Scientist: The target is an Mth938-like domain-containing protein from Thiofilum: MKFSEALLDSTYRITGYDAQTLKVNGQVFEQSILLTAQSLEQPWSTKTFRDWGVSDITPLLQLKVEILLIGSGYRYQPLAPELYQLLVEHKQGFEVMDTAAACRTFNLLLMEARSVAAALFIN

The starting design is a 68-residue minibinder: MSRLDALAEKLRRRFRIPQQQRLALGAAGLDYLNGDSRYIDETIRRFNGRISREEFIEAAREFLDSLR

Structure prediction before any mutation:
Amino acid sequence: MKFSEALLDSTYRITGYDAQTLKVNGQVFEQSILLTAQSLEQPWSTKTFRDWGVSDITPLLQLKVEILLIGSGYRYQPLAPELYQLLVEHKQGFEVMDTAAACRTFNLLLMEARSVAAALFIN
Amino acid sequence: MSRLDALAEKLRRRFRIPQQQRLALGAAGLDYLNGDSRYIDETIRRFNGRISREEFIEAAREFLDSLR
Repeated sequence: MKFSEALLDSTYRITGYDAQTLKVNGQVFEQSILLTAQSLEQPWSTKTFRDWGVSDITPLLQLKVEILLIGSGYRYQPLAPELYQLLVEHKQGFEVMDTAAACRTFNLLLMEARSVAAALFIN
Repeated sequence: MSRLDALAEKLRRRFRIPQQQRLALGAAGLDYLNGDSRYIDETIRRFNGRISREEFIEAAREFLDSLR
């Protein structure tokens, strides 16, 4: 069985990021996206990472993924304490990192067949 | 436990990193072990000198050796 052919044809992979765009399977996106191996939503949020609130993060719990990656944009920014506490209280596995790191980590987790979602802010 | 998780946990314990920041370190470590050191300095920068480049590389190499 050809390992890469099946994954590449049916799986979303992040193929590029700079502070203005994301590339997923070669397609360019200029706004935030929510991504799993089998789904992509854009625009996922009209807010900036800084303006995120409880109403924005609560739907992510419905994805029921093992690991939620949150890409805070070009620079690392910590998650607001209220949002951090919400994720911890619901026992959601999550990590916050700059978006470049989130892109690399998402691809690594997919290669390991892990259940992962990435909520990615571009800037 | 995956290699990403195992390395991330080693780094978390070694440098006393919050749980929710360990995978970024693990990813940079695996990149390094695969010959790509471009992400180390940016990754460790946010820890305000708590992690030196040399210590990070040492920990990653120790991890690799533990798999042999």

How does it sit?

Colleague: Every structure and outcome here is a computer prediction, with nothing measured at the bench. The binder's first helix begins against target residues L109, E112 and R114. Its second helix makes backbone hydrogen bonds to E95 on a target strand and covers the target's I67 and M97. The preceding loop reaches target Y84 and F94, while the third helix rests on target R104 and Y76.

Scientist: What happens with L4H in the first helix and Y39D in the third?

Colleague: That step is expected to hurt badly. Binder L4 lies against target L109, and binder Y39 against target R104, but the variant has no reliable placement. Both edits give up hydrophobic surface, so either could be responsible. The start remains the working design.

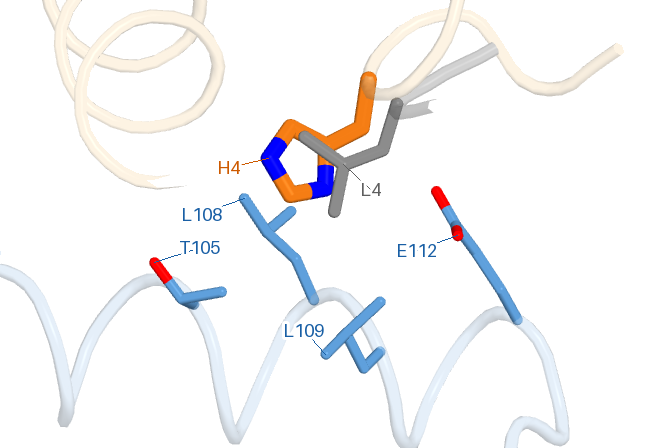
L4H is shown with the old side chain gray, the new one orange, and target T105, L108, L109 and E112 blue. These views use one predicted model apiece and draw its polar contacts as dashes; some don't hold up in repeat predictions, and the text doesn't count them.

Scientist: And Q20D in the loop, with R46L in the third helix?

Colleague: They are expected to hurt. Aspartate still touches target F94 and adds a backbone hydrogen bond with target V96, but loses glutamine's hydrogen bond and packing with target Y84. Leucine keeps arginine's contact with target Y76, and binder R22 gains a salt bridge to target E95. Losing Y84 may outweigh these gains, though neither edit is isolated.

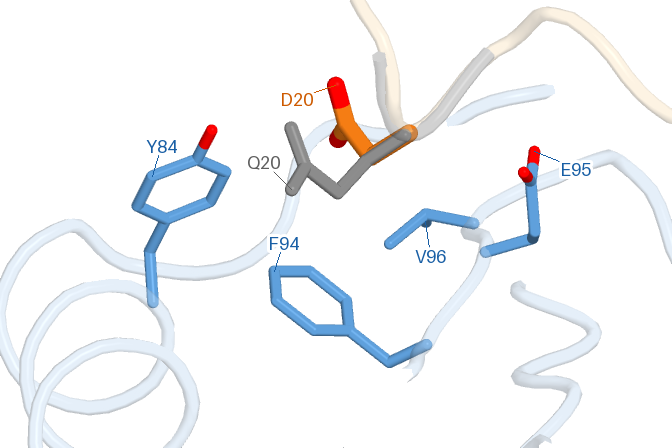
Q20D is shown with target Y84, F94, E95 and V96.

Scientist: What about Q20L with A24G, in the second helix?

Colleague: This pair is also expected to hurt. Leucine keeps target F94, but its side chain cannot hydrogen-bond to target Y84. Glycine gains a backbone bond to target E95 while giving up alanine's contact with target M97. Either loss could matter.

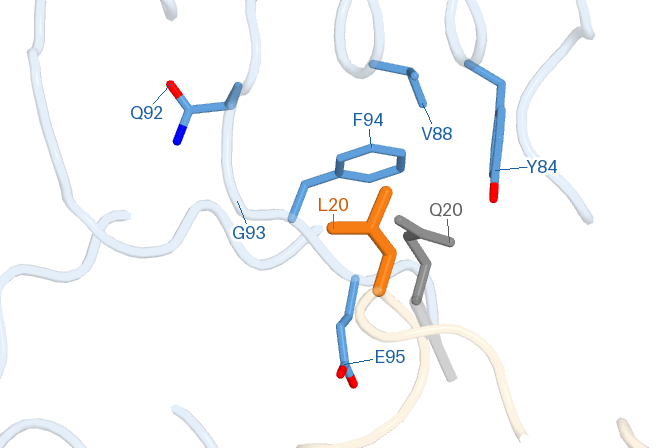
Q20L appears among target residues including Y84, V88 and F94.

Scientist: What does R22L do alone, at the start of the second helix?

Colleague: It is expected to hurt. The backbone bond to target E95 survives, and binder A24 gains its own, but binder Q20 loses its hydrogen bond to target Y84. That indirect loss may contribute.

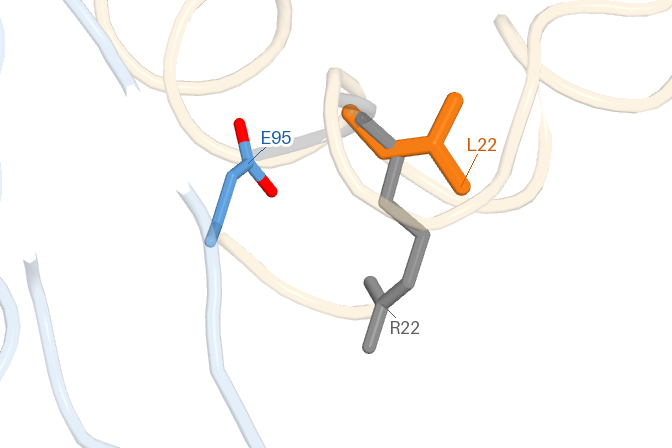
R22L is drawn beside target E95.

Scientist: How about S2T and L4R, near the binder's amino terminus?

Colleague: Together they are expected to hurt severely. In the working design, S2 hydrogen-bonds to target E112 and R114, and L4 meets target L109. The variant's position is uncertain. A charged arginine may suit that leucine surface poorly, but threonine could share the blame.

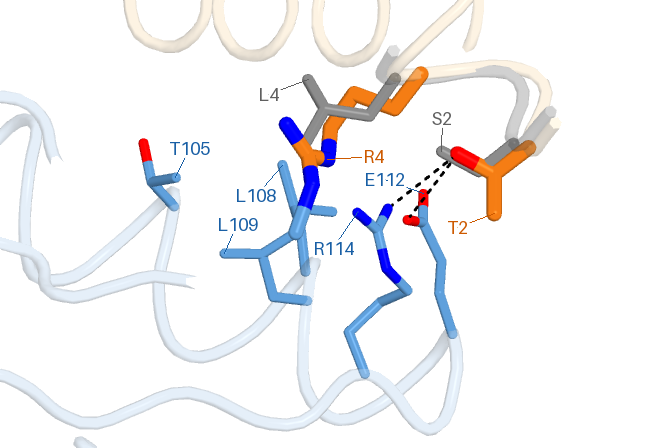
L4R and S2T are shown with target T105, L108, L109, E112 and R114.

Scientist: And L4M with A27Y, in the second helix?

Colleague: Expect that to hurt a great deal. No dependable arrangement emerges. Methionine is hydrophobic like the leucine it replaces, whereas tyrosine adds much bulk where alanine only grazes target T105 and L108. Crowding is plausible, though this step cannot separate the edits.

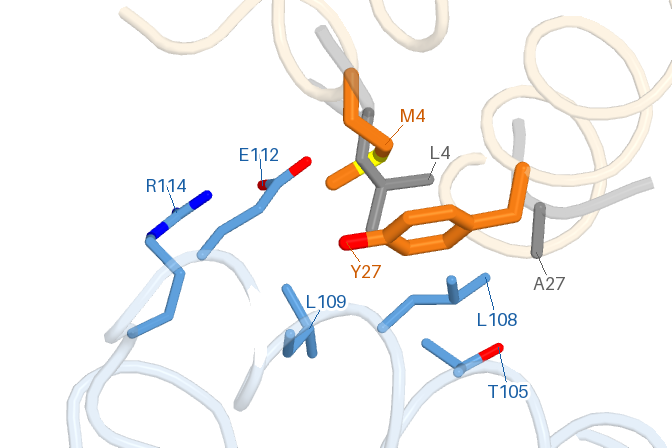
A27Y and L4M appear with target T105, L108, L109, E112 and R114.

Scientist: What comes of Q21F in the loop and L23Q just beyond it?

Colleague: They are expected to hurt greatly, leaving no trustworthy pose. Phenylalanine cannot reproduce binder Q21's hydrogen bond to target Y76. Glutamine puts a polar amide where binder L23 nestles against target I67 and E95, which may spoil a partly hydrophobic fit.

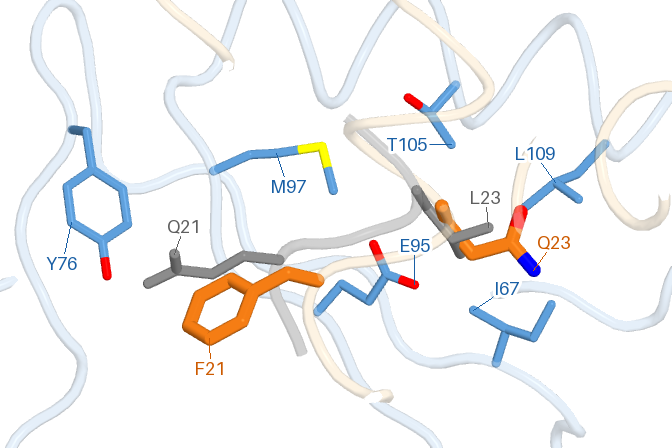
L23Q and Q21F are shown with target residues including I67, Y76 and E95.

Scientist: What about R22F?

Colleague: This edit is expected to hurt sharply. Yet phenylalanine keeps arginine's backbone bond to target E95, and binder A24 gains a bond there too. The contacts do not explain the drop.

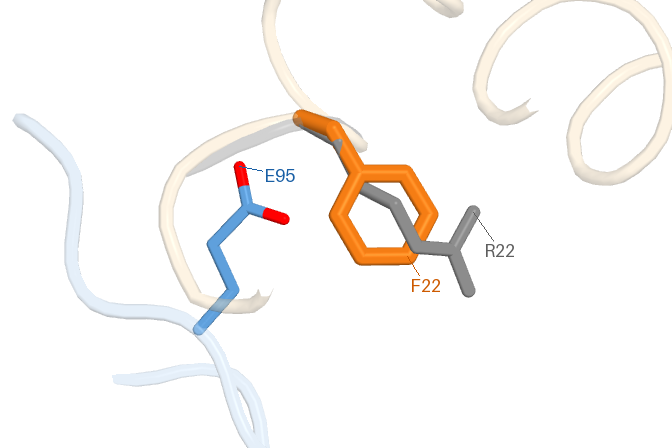
R22F is drawn next to target E95.

Scientist: And Q20S combined with R22I?

Colleague: That is expected to make little difference, so the working design stays. Serine preserves the hydrogen bond to target Y84 and contact with target F94, while isoleucine keeps the backbone bond to target E95. E95 also gains a bond from binder A24 and a salt bridge from binder R46. Arginine at 22 thus seems replaceable, at least in this combination.

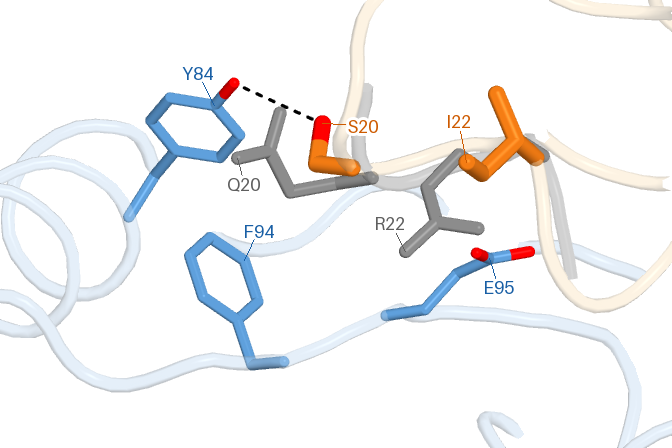
Q20S and R22I appear with target Y84, F94 and E95.

Scientist: How do L4Q and Y39F fare?

Colleague: They are expected to hurt. Phenylalanine rests on target R104 as tyrosine does. Glutamine leaves target L109 and E112, instead touching target L108 and hydrogen-bonding to T105. Binder S2 loses its bond to target R114, although binder A24 bonds to target E95. The rearrangement around position 4 looks the likelier cause.

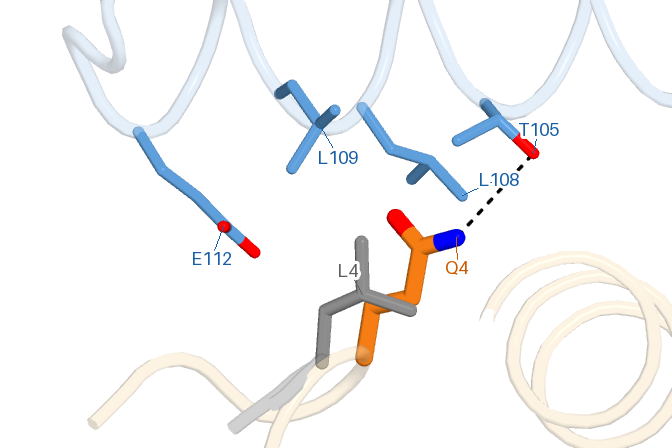
L4Q is shown with target T105, L108, L109 and E112.

Scientist: What does A27F do by itself?

Colleague: It is expected to hurt heavily. The ring presses on target L108, which alanine merely brushes, but binder L4 loses target L109 and binder S2 loses its bond to target R114. A large side chain here probably displaces the first helix, which would also fit the step containing A27Y.

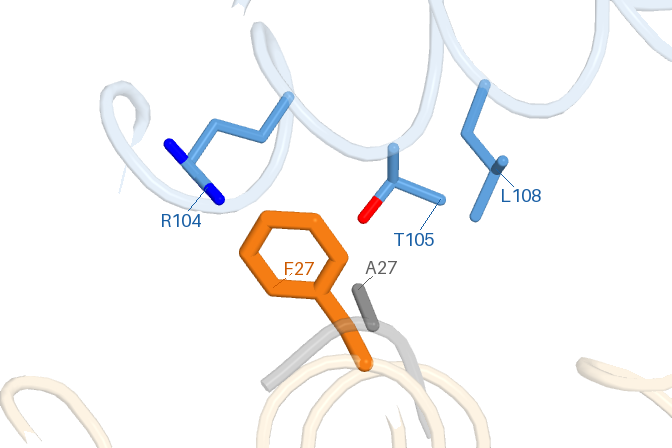
A27F appears beside target R104, T105 and L108.

Scientist: And L23K with A24G?

Colleague: The pair is expected to hurt badly, and the binder cannot be placed with confidence. Lysine brings charge to where leucine meets target I67, and glycine removes the methyl group lying on target M97. Both may weaken hydrophobic packing, and glycine may also loosen the helix.

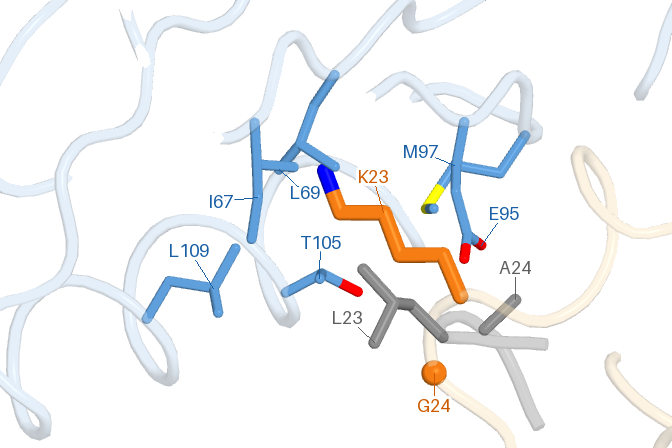
L23K and A24G are laid onto the earlier design's pose, with target residues including I67, L69, E95 and M97.

Scientist: What about Q19P, in the loop before the second helix?

Colleague: It is expected to help, and joins the working design. Proline, like glutamine, only skims target E95, while binder A24 gains a backbone bond to that residue. That bond also appears in losing variants, so it is not a sufficient explanation. Proline restricts the backbone and may steady the loop in a useful shape.

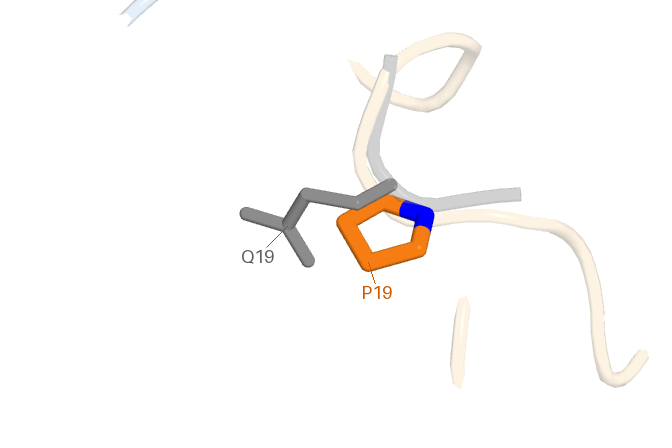
Q19P is shown with no target residue near enough to draw.

Scientist: On that background, what do Q20T and I44P do?

Colleague: They are expected to hurt substantially. Threonine touches target Y84 and F94 and makes a backbone bond with target V96, but loses the Y84 hydrogen bond. Target E95 trades its bond with binder A24 for links to binder Q21 and R22, and binder L23 reaches target T105. Position 44 has no lasting target contact either way, but proline there could disrupt the third helix.

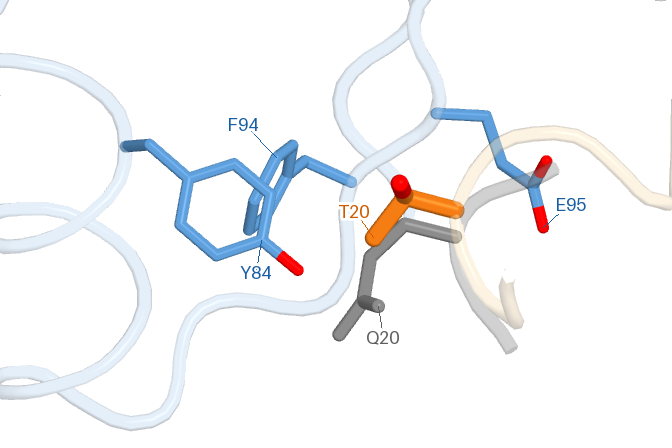
Q20T is drawn with target Y84, F94 and E95.

Scientist: How about D31N, in the second helix, with R46H?

Colleague: Expect this step to hurt severely. Asparagine loses aspartate's salt bridge to target R104. Histidine stays against target Y76 but lacks the hydrogen bond that R46 now makes to the target's V96 backbone. Binder Q20, Q21 and R22 gain polar contacts, while A24 loses its bond to target E95. Either edit could be at fault.

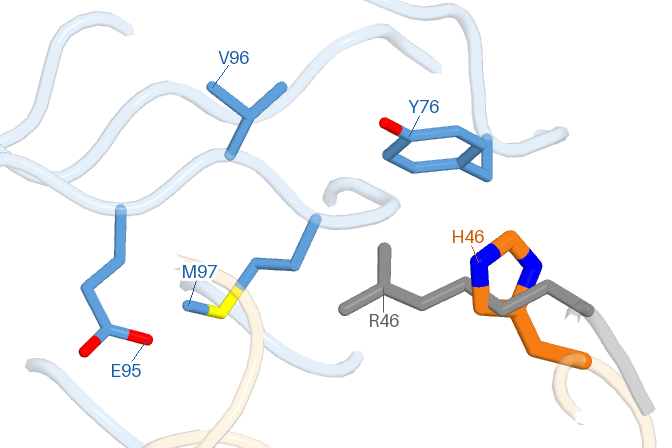
R46H appears with target Y76, E95, V96 and M97.

Scientist: And D5E, in the first helix, with D31G?

Colleague: These are expected to help, and both are carried forward. Glutamate keeps the salt bridge to target R114, and its longer side chain also lies against R114 and target L109. Nearby, binder S2 settles against R114, binder L4 reaches target L108, and target E112 gains a backbone bond from binder R3 while losing its bond with S2. Glycine gives up the salt bridge to target R104, so that bridge appears dispensable here. Closer packing around the first helix may explain the gain, but neither edit is tested alone.

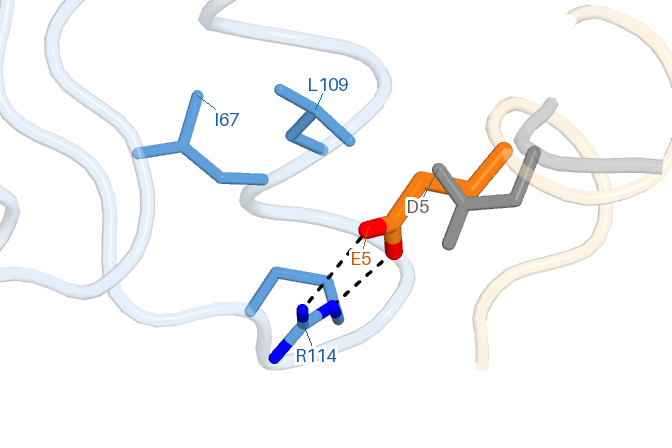
D5E is shown with target I67, L109 and R114.

Scientist: Which design comes out best overall?

Colleague: The one carrying D5E, Q19P and D31G, predicted to be far better than the start, with a confidently modelled interface: MSRLEALAEKLRRRFRIPPQQRLALGAAGLGYLNGDSRYIDETIRRFNGRISREEFIEAAREFLDSLR

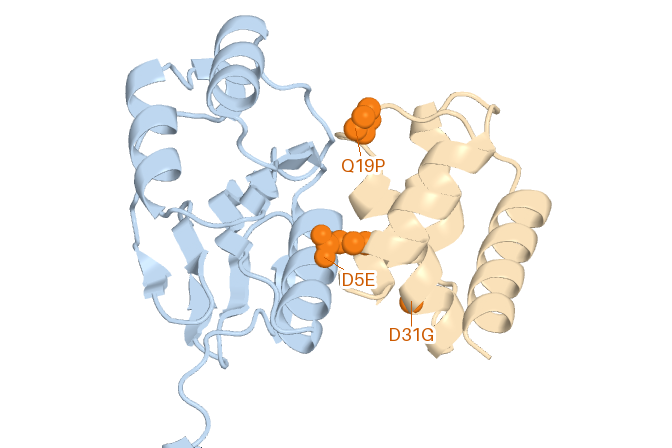
The whole final complex is shown with the target pale blue, the binder pale orange, and side chains that differ from the start as orange spheres.

Scientist: So what does this target want from a binder?

Colleague: The predictions favor leucine at binder position 4 against target L108 and L109, beside a long acidic side chain at 5 reaching target R114. They favor backbone bonds from binder positions 22 to 24 to target E95, with hydrophobic leucine at 23 and alanine at 24 over target M97. In the binder's loop, they favor proline at 19 and a side chain at 20 that hydrogen-bonds to target Y84. Binder Y39 and R46 complete the interface against target R104 and Y76, although binder E42 remains close to the like-charged target D98.

They argue against aromatic rings at binder positions 22 and 27, the latter being best left small. Less certainly, since the evidence comes from paired edits, they also disfavor polar or charged residues at 4 and 23, glycine at 24, and proline within the third helix.